Scientist: The target is a HicB-like antitoxin domain-containing protein from Hyphomicrobiales.

Target: MAGYRIELEPDDDTLMVICPALPEVATFGEDEADARRHAVDAIEEALAARIADGRDLPPFEDGADVVRLPLLTLLKAALYSELRRQGLTRADLVRRLDWKRESVDRLFRLDHASRLDQIEAAMAALGREVDLVVREAA

Starting minibinder: DLEEEFEFALRVALRRYARELREFAGSRSGDEFDERDLRRFERNFEKYFKFFLRNFFRRVRRR

Structure prediction before any mutation:
Amino acid sequence: MAGYRIELEPDDDTLMVICPALPEVATFGEDEADARRHAVDAIEEALAARIADGRDLPPFEDGADVVRLPLLTLLKAALYSELRRQGLTRADLVRRLDWKRESVDRLFRLDHASRLDQIEAAMAALGREVDLVVREAA
Amino acid sequence: DLEEEFEFALRVALRRYARELREFAGSRSGDEFDERDLRRFERNFEKYFKFFLRNFFRRVRRR
Repeated sequence: MAGYRIELEPDDDTLMVICPALPEVATFGEDEADARRHAVDAIEEALAARIADGRDLPPFEDGADVVRLPLLTLLKAALYSELRRQGLTRADLVRRLDWKRESVDRLFRLDHASRLDQIEAAMAALGREVDLVVREAA
Repeated sequence: DLEEEFEFALRVALRRYARELREFAGSRSGDEFDERDLRRFERNFEKYFKFFLRNFFRRVRRR
């Protein structure tokens, strides 16, 4: 599961992007490839806004109409959702990791290129491990 | 709460459009932003906002 499903609706000479799981996604493209690129950017902004507001993230989806998100985005979103699932705060994570608050906050900024070892450490502090699954492209 | 959901979704959509406008202005060579460029941004904003409204209320009606 690596993203969210979108629907493309023609409107004159553009394609309107609809993301059922994220109503705040509102973008369009000149063709399908352009629309899918804009959809990834808009979805990342929607997830970032939800994280900033302390809102739940919709579950990731599979299927032919799913736009795939960058791996780092998926990892950060998963970390955020796990923190919320456990009812823990960022302060709890600061205490478990013995990091500066700023370093923990950066894990939850989707526009920051966090190190993978930091994400792994944060997941481990929550009692979680991340597995890699490599499969045939659809 | 419908009003809260609308305000959140609108805030996210407008932030994205504002960023796209800034990126367009920052990517131009020179220091001018002509009337044709402004009209293009205005039409794009109108289209973007119409799509946003259509999508938001379509989902509300389904729930």

Colleague: All structures and effects on binding here are computed rather than measured.

Scientist: The first trial is F8W+R11W+F51M+N55Q. Binder Phe8 rests against target Ala49, Arg50, Asp53 and Arg55, while Arg11 pairs with target Asp53. Binder Phe51 meets target Asp11 and Met16, and Asn55 meets target Ile18. Is predicted affinity intact?

Colleague: No, it drops sharply, and the start is kept. No reliable pose emerges, so contacts cannot explain why.

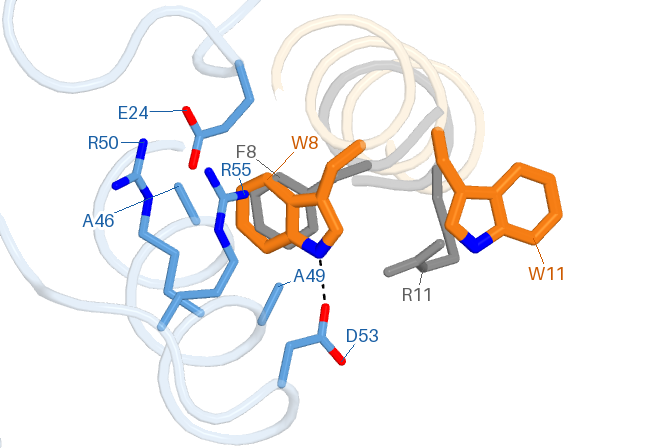
F8W and R11W near target Ala49, Asp53 and Arg55, with old side chains gray, new ones orange and target residues blue. Only one of the repeated predictions is pictured each time, with dashes for its possible hydrogen bonds; some don't hold up in repeat predictions, and the text doesn't count them.

Scientist: In K50R+N55Y, binder Lys50 has no steady partner and Asn55 touches target Ile18. Predicted gain, loss or no change?

Colleague: Gain, making this the best design so far. The binder shifts: its Tyr55, Ala13, Glu20 and Arg40 reach target Pro23, Glu24, Thr27 and Asp13, respectively. An aromatic ring against proline may help, though neither swap is isolated.

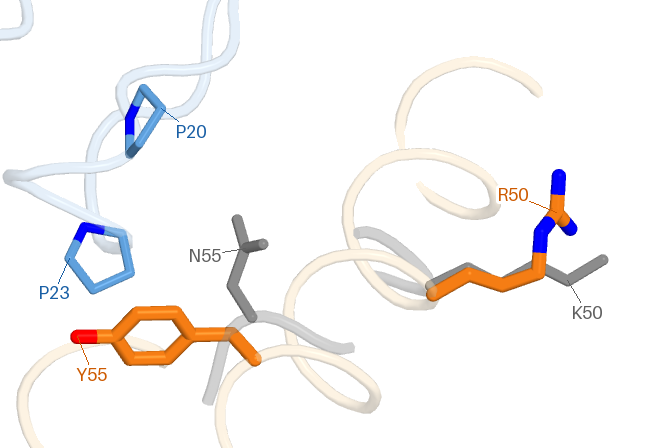
N55Y and K50R with target Pro20 and Pro23, the old binder overlaid on the new pose.

Scientist: L10F+R54K changes binder residues without steady contacts. Does it cost any predicted binding?

Colleague: Yes, so it is dropped. Binder Lys54 only grazes target Glu9. The binder's recent Ala13, Glu20 and Arg40 contacts vanish, perhaps outweighing those gained elsewhere.

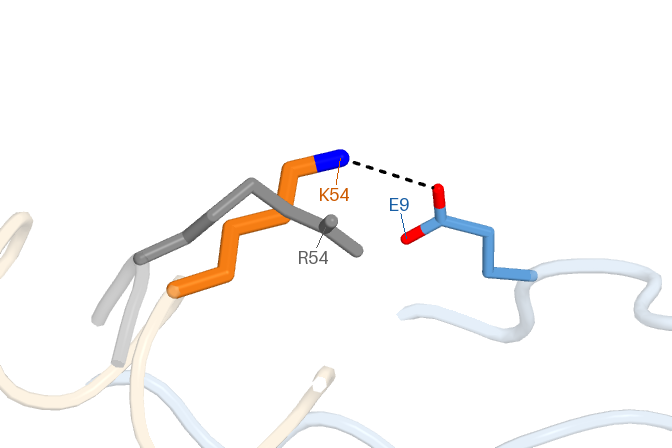
R54K near target Glu9, the old binder overlaid on the new pose.

Scientist: Next is R16I+F33L+Y48H+Y55Q. Binder Arg16 touches target Ala42 and pairs with Glu45. Binder Tyr48 touches target Ala26 and hydrogen-bonds to Pro23's backbone. Binder Tyr55 also meets that proline, while binder loop residue Phe33 has no partner. Is weaker binding predicted?

Colleague: No, better binding is predicted, and all four carry forward. In a shifted pose, Ile16 lies against target Ala42 and Glu45, and His48 against target Thr27 and Phe28. Binder Gln55 makes glancing contacts and Leu33 none. The smaller side chains may seat the helices better.

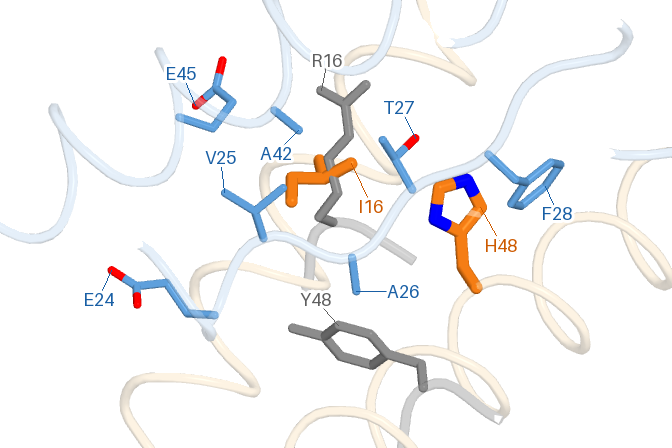
R16I and Y48H with target Thr27, Phe28, Ala42 and Glu45.

Scientist: For R11K+V12N+R58Y, binder Arg11 pairs with target Asp53, Val12 sits against target Glu24 and Ala46, and Arg58 brushes target Ile18. Does modelled affinity survive?

Colleague: No, it falls steeply, leaving no dependable pose, and the swaps are discarded. Polar asparagine may be costly to bury in valine's place.

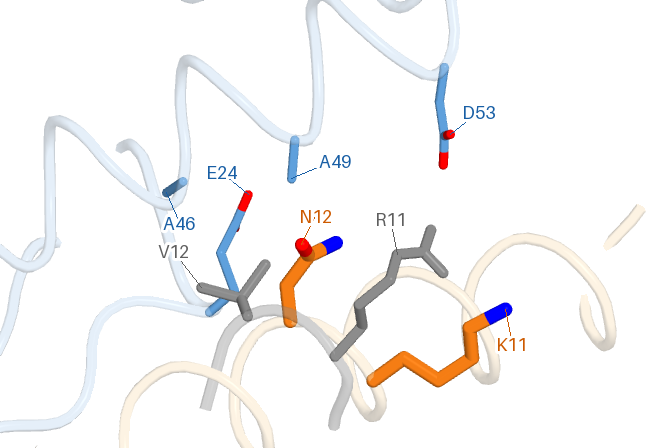
V12N and R11K with target Glu24, Ala46 and Asp53.

Scientist: Now E4A+E20T+E23Y+N44L. Binder Glu20 hydrogen-bonds to target Thr27 and touches His38, while binder Glu23 sits near the like-charged target Asp41. Binder Glu4 and Asn44 graze target Arg55 and Phe28, respectively. Gain, loss or no change?

Colleague: A predicted loss, so none stays. Leu44 settles against target Phe28 and Ala4 still grazes target Arg55, but binder Thr20 and Tyr23 lack partners. Losing Glu20's contacts and binder Arg15's salt bridge to target Glu45 may explain it.

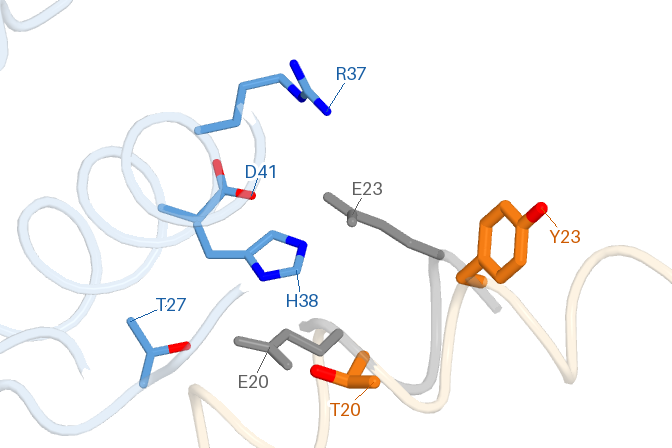
E20T and E23Y with target Thr27, His38 and Asp41.

Scientist: In V12K+R50K+R59M, binder Val12 touches target Glu24 and Ala46, binder Arg50 skims target Asp11, and Arg59 hydrogen-bonds to target Pro23's backbone. Is there a cost in predicted binding?

Colleague: Yes, a large one, and the variant is dropped. Its pose is unresolved, but lysine, like asparagine, may be too polar for valine's site.

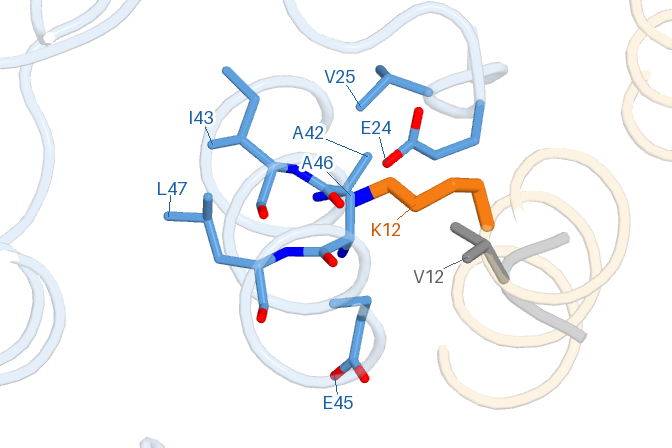
V12K overlaid on the earlier design's pose, near target Glu24 and Ala46.

Scientist: F51L+F52A+R54K alters the second helix. Binder Phe51 covers target Met16, Val17, Ile18, Ala26 and Thr27. Binder Phe52 brushes target Ala26, and Arg54 touches target Met16. Is this variant expected to bind less well?

Colleague: No, better binding is expected, and this becomes the best design so far. Leu51 fits against target Met16 and Phe28, while Lys54 keeps target Met16 and adds a salt bridge to Asp11. Binder Arg15 gains contacts with target Ala48, Ala49 and Glu45's backbone. Less bulk may let both helices settle, though the swaps share the credit.

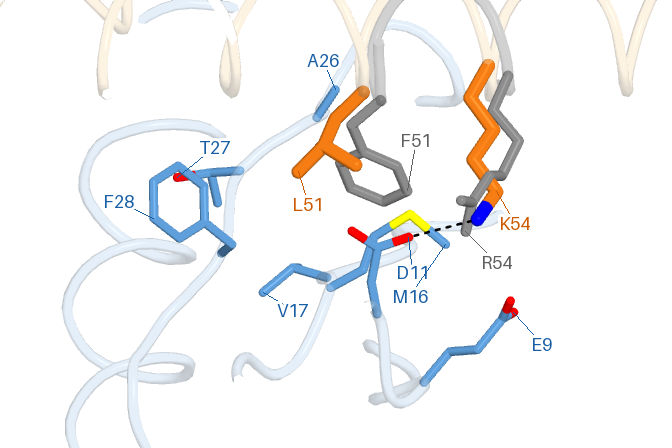
F51L and R54K with target Asp11, Met16 and Phe28.

Scientist: E3R+E42D replaces binder glutamates with no steady target contact. Is predicted affinity intact?

Colleague: No, it drops, so both glutamates stay. Neither replacement finds a partner, and the contacts offer no explanation.

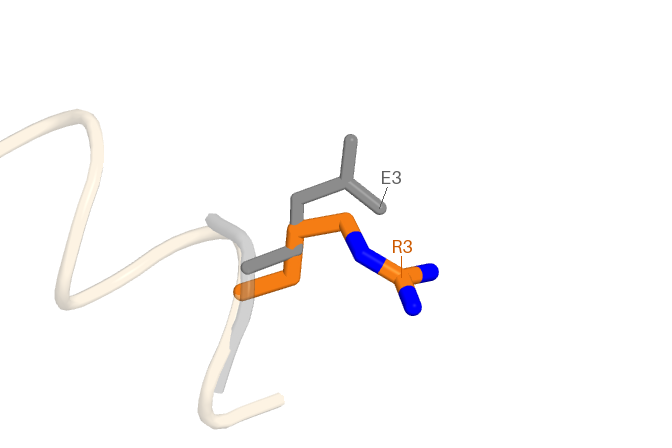
E3R, with no target residue close enough to draw.

Scientist: In E20Y+S29G+N44V, binder Glu20 skims target Thr27 and His38, Asn44 skims target Phe28, and binder loop residue Ser29 has no partner. Gain, loss or no change?

Colleague: Essentially no predicted change, so the best design so far stands. Tyr20 leans on target His38, and binder His48 hydrogen-bonds to target Thr27, apparently without net benefit. Binder Val44 and Gly29 behave like their predecessors.

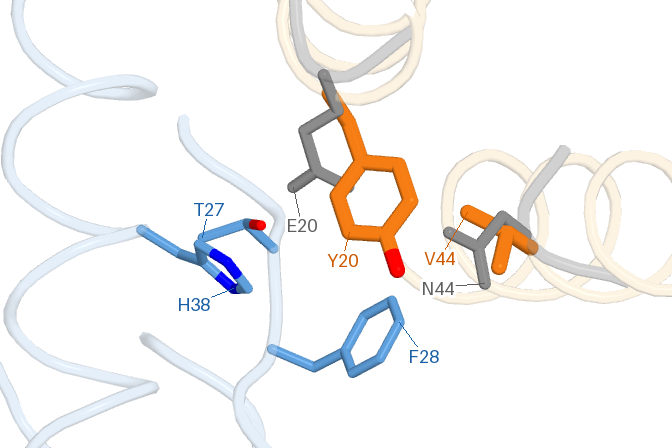
E20Y and N44V with target Thr27, Phe28 and His38.

Scientist: Take F8R+I16V. Binder Phe8 nestles among target Glu24, Ala49, Arg50, Asp53 and Arg55, while binder Ile16 meets target Ala42 and Glu45. Does predicted binding suffer?

Colleague: Yes, and neither is kept. Val16 retains those partners, but Arg8 touches only target Arg55. Lost ring packing and repulsion between positive charges are likely causes.

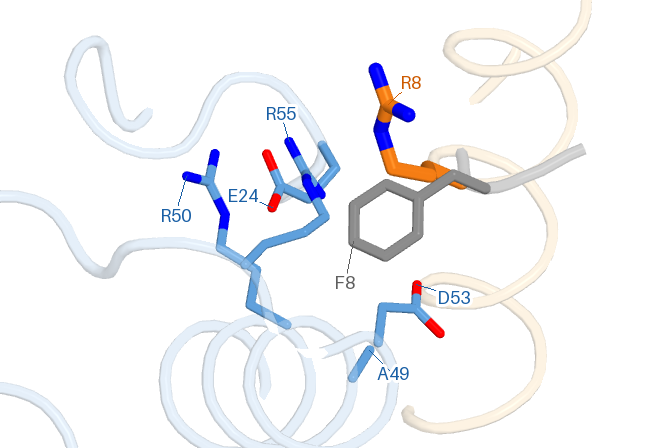
F8R with target Glu24, Ala49, Arg50, Asp53 and Arg55.

Scientist: With E20Y+R40E+R59T, binder Glu20 grazes target Thr27 and His38, binder Arg40 is now unpaired, and Arg59 hydrogen-bonds to target Pro23's backbone. Is weaker binding predicted?

Colleague: Yes, weaker binding is predicted, so these are set aside. Binder Tyr20 and Glu40 lack steady contacts, and Thr59 hardly reaches the proline. The missing hydrogen bond may matter.

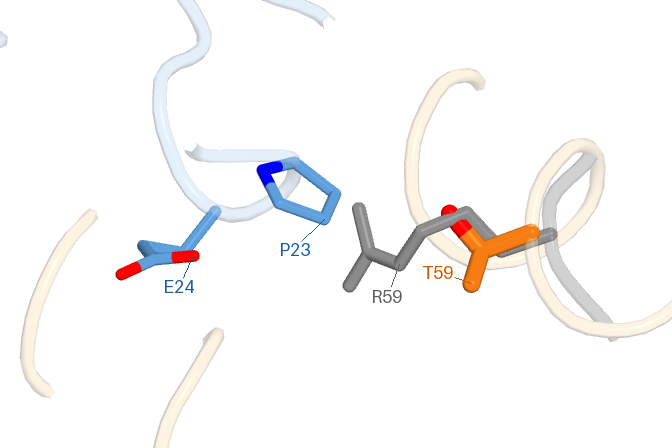
R59T with target Pro23 and Glu24.

Scientist: A9S+E20Y+E42D changes that same lightly engaged Glu20, plus binder Ala9 and Glu42, which have no steady partners. Does computed affinity hold?

Colleague: No, it falls, and nothing carries forward. Ser9 brushes target Glu24, while binder Tyr20 and Asp42 sit free. The contacts give no clear reason.

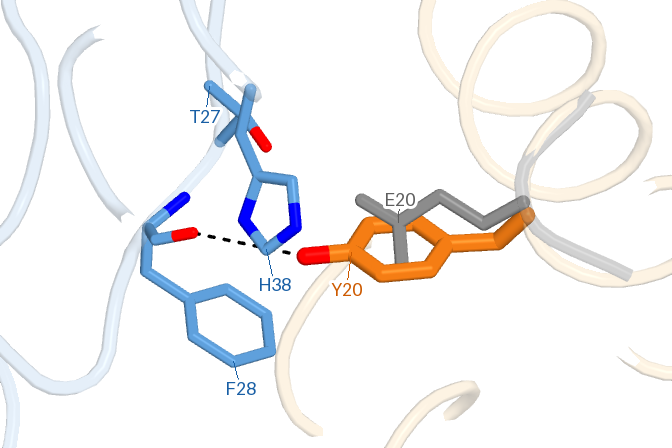
E20Y with target Thr27, Phe28 and His38.

Scientist: In R11V+R15Q+A52K, binder Arg11 pairs with target Asp53, and Arg15 pairs with target Glu45 while lying along Ala48 and Ala49. Binder Ala52 grazes target Ala26. Gain, loss or no change?

Colleague: A predicted loss, so these are dropped. The pose shifts and Lys52 hydrogen-bonds to target Pro23's backbone, but binder Val11 disengages and Gln15 only skims target Glu45. The lost salt bridges probably outweigh the gains.

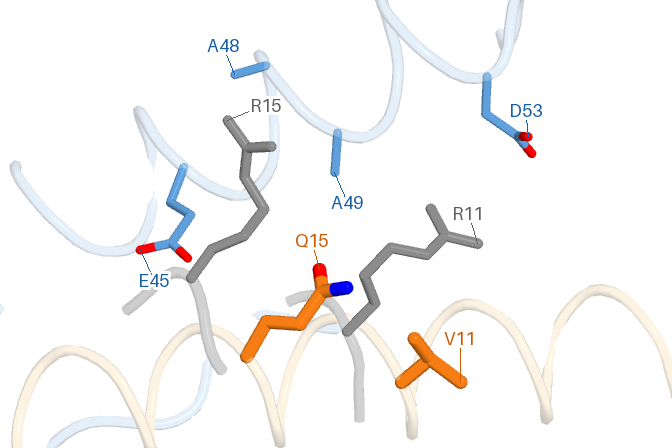
R15Q and R11V with target Glu45, Ala48, Ala49 and Asp53.

Scientist: For F8D+L51V, binder Phe8 fills the patch around target Ala49, and Leu51 touches target Met16 and Phe28. Does this cost predicted binding?

Colleague: Yes, heavily, and neither stays. Val51 meets target Met16, Ala26 and Thr27. Asp8 forms a salt bridge with target Arg55, which seems a poor substitute for the ring's broad packing.

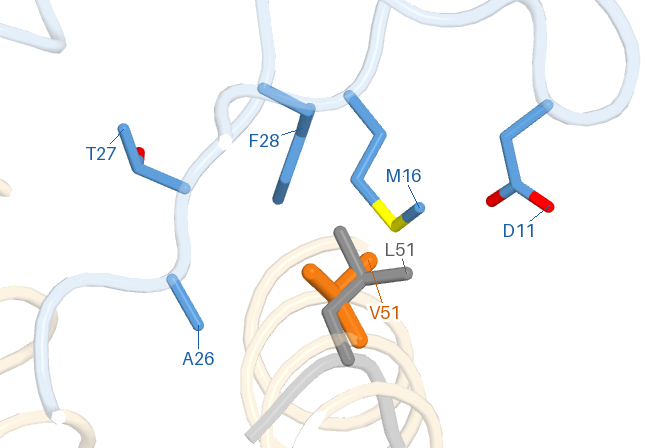
L51V with target Met16, Ala26, Thr27 and Phe28.

Scientist: Consider F8Q+R19N+E20A+K54I. Binder Phe8 occupies that same patch, and Arg19 bridges target Asp41, Glu44 and Glu45. Binder Glu20 brushes target Thr27 and His38, and Lys54 engages target Asp11 and Met16. Is this variant expected to bind less well?

Colleague: Yes, far weaker binding is predicted, with no trustworthy pose, and the swaps are discarded. Removing the ring and salt bridges together may loosen both helices.

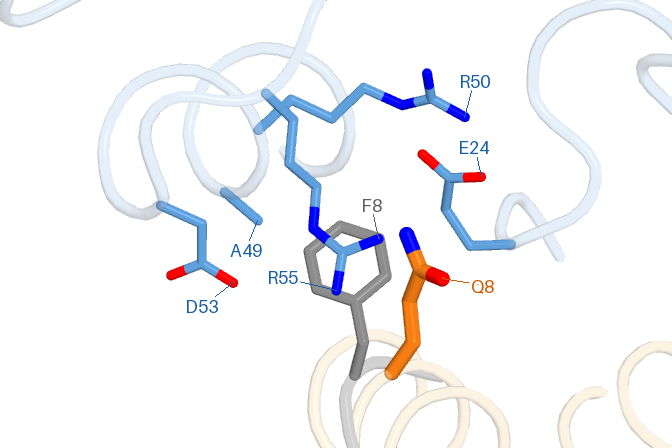
F8Q overlaid on the earlier design's pose, near target Ala49, Arg50 and Arg55.

Scientist: Which design is best overall?

Colleague: The one from the eighth trial, predicted to bind far better than the start. It carries R16I+F33L+Y48H+K50R+F51L+F52A+R54K+N55Q.

Final design: DLEEEFEFALRVALRIYARELREFAGSRSGDELDERDLRRFERNFEKHFRLALKQFFRRVRRR

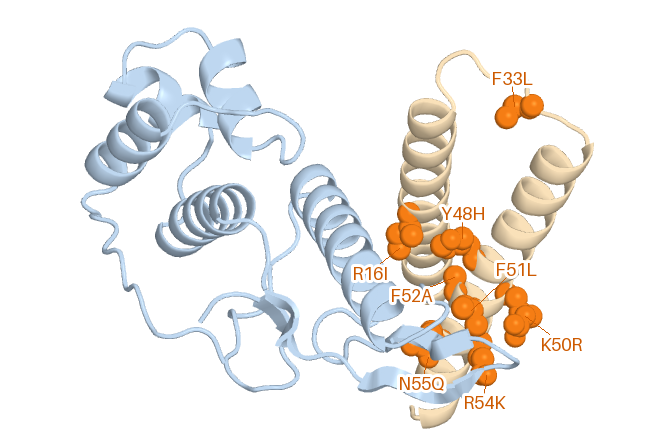
The final complex, with the target pale blue, the binder pale orange and side chains that differ from the start as orange spheres.

Scientist: What does this target want from a binder?

Colleague: On the binder's first helix, the predictions favor nonpolar Phe8, Val12 and Ile16 against the target's helical face around Ala42, Ala46 and Ala49. Alongside them, binder Arg11, Arg15 and Arg19 complement the target's acidic Asp53, Glu45, Glu44 and Asp41.

On the second helix, they favor medium-sized His48 and Leu51 against the target's surface at Met16, Thr27 and Phe28. Positively charged binder Lys47, Arg50, Lys54 and Arg58 face target Glu9, Asp11 and Asp12, and binder Arg59 reaches target Pro23's backbone.

Because the swaps come in groups, individual roles remain inferences. Still, the predictions disfavor replacing binder Phe8, even with tryptophan, making position 12 polar, or removing the binder's arginines at 11, 15, 19 and 59.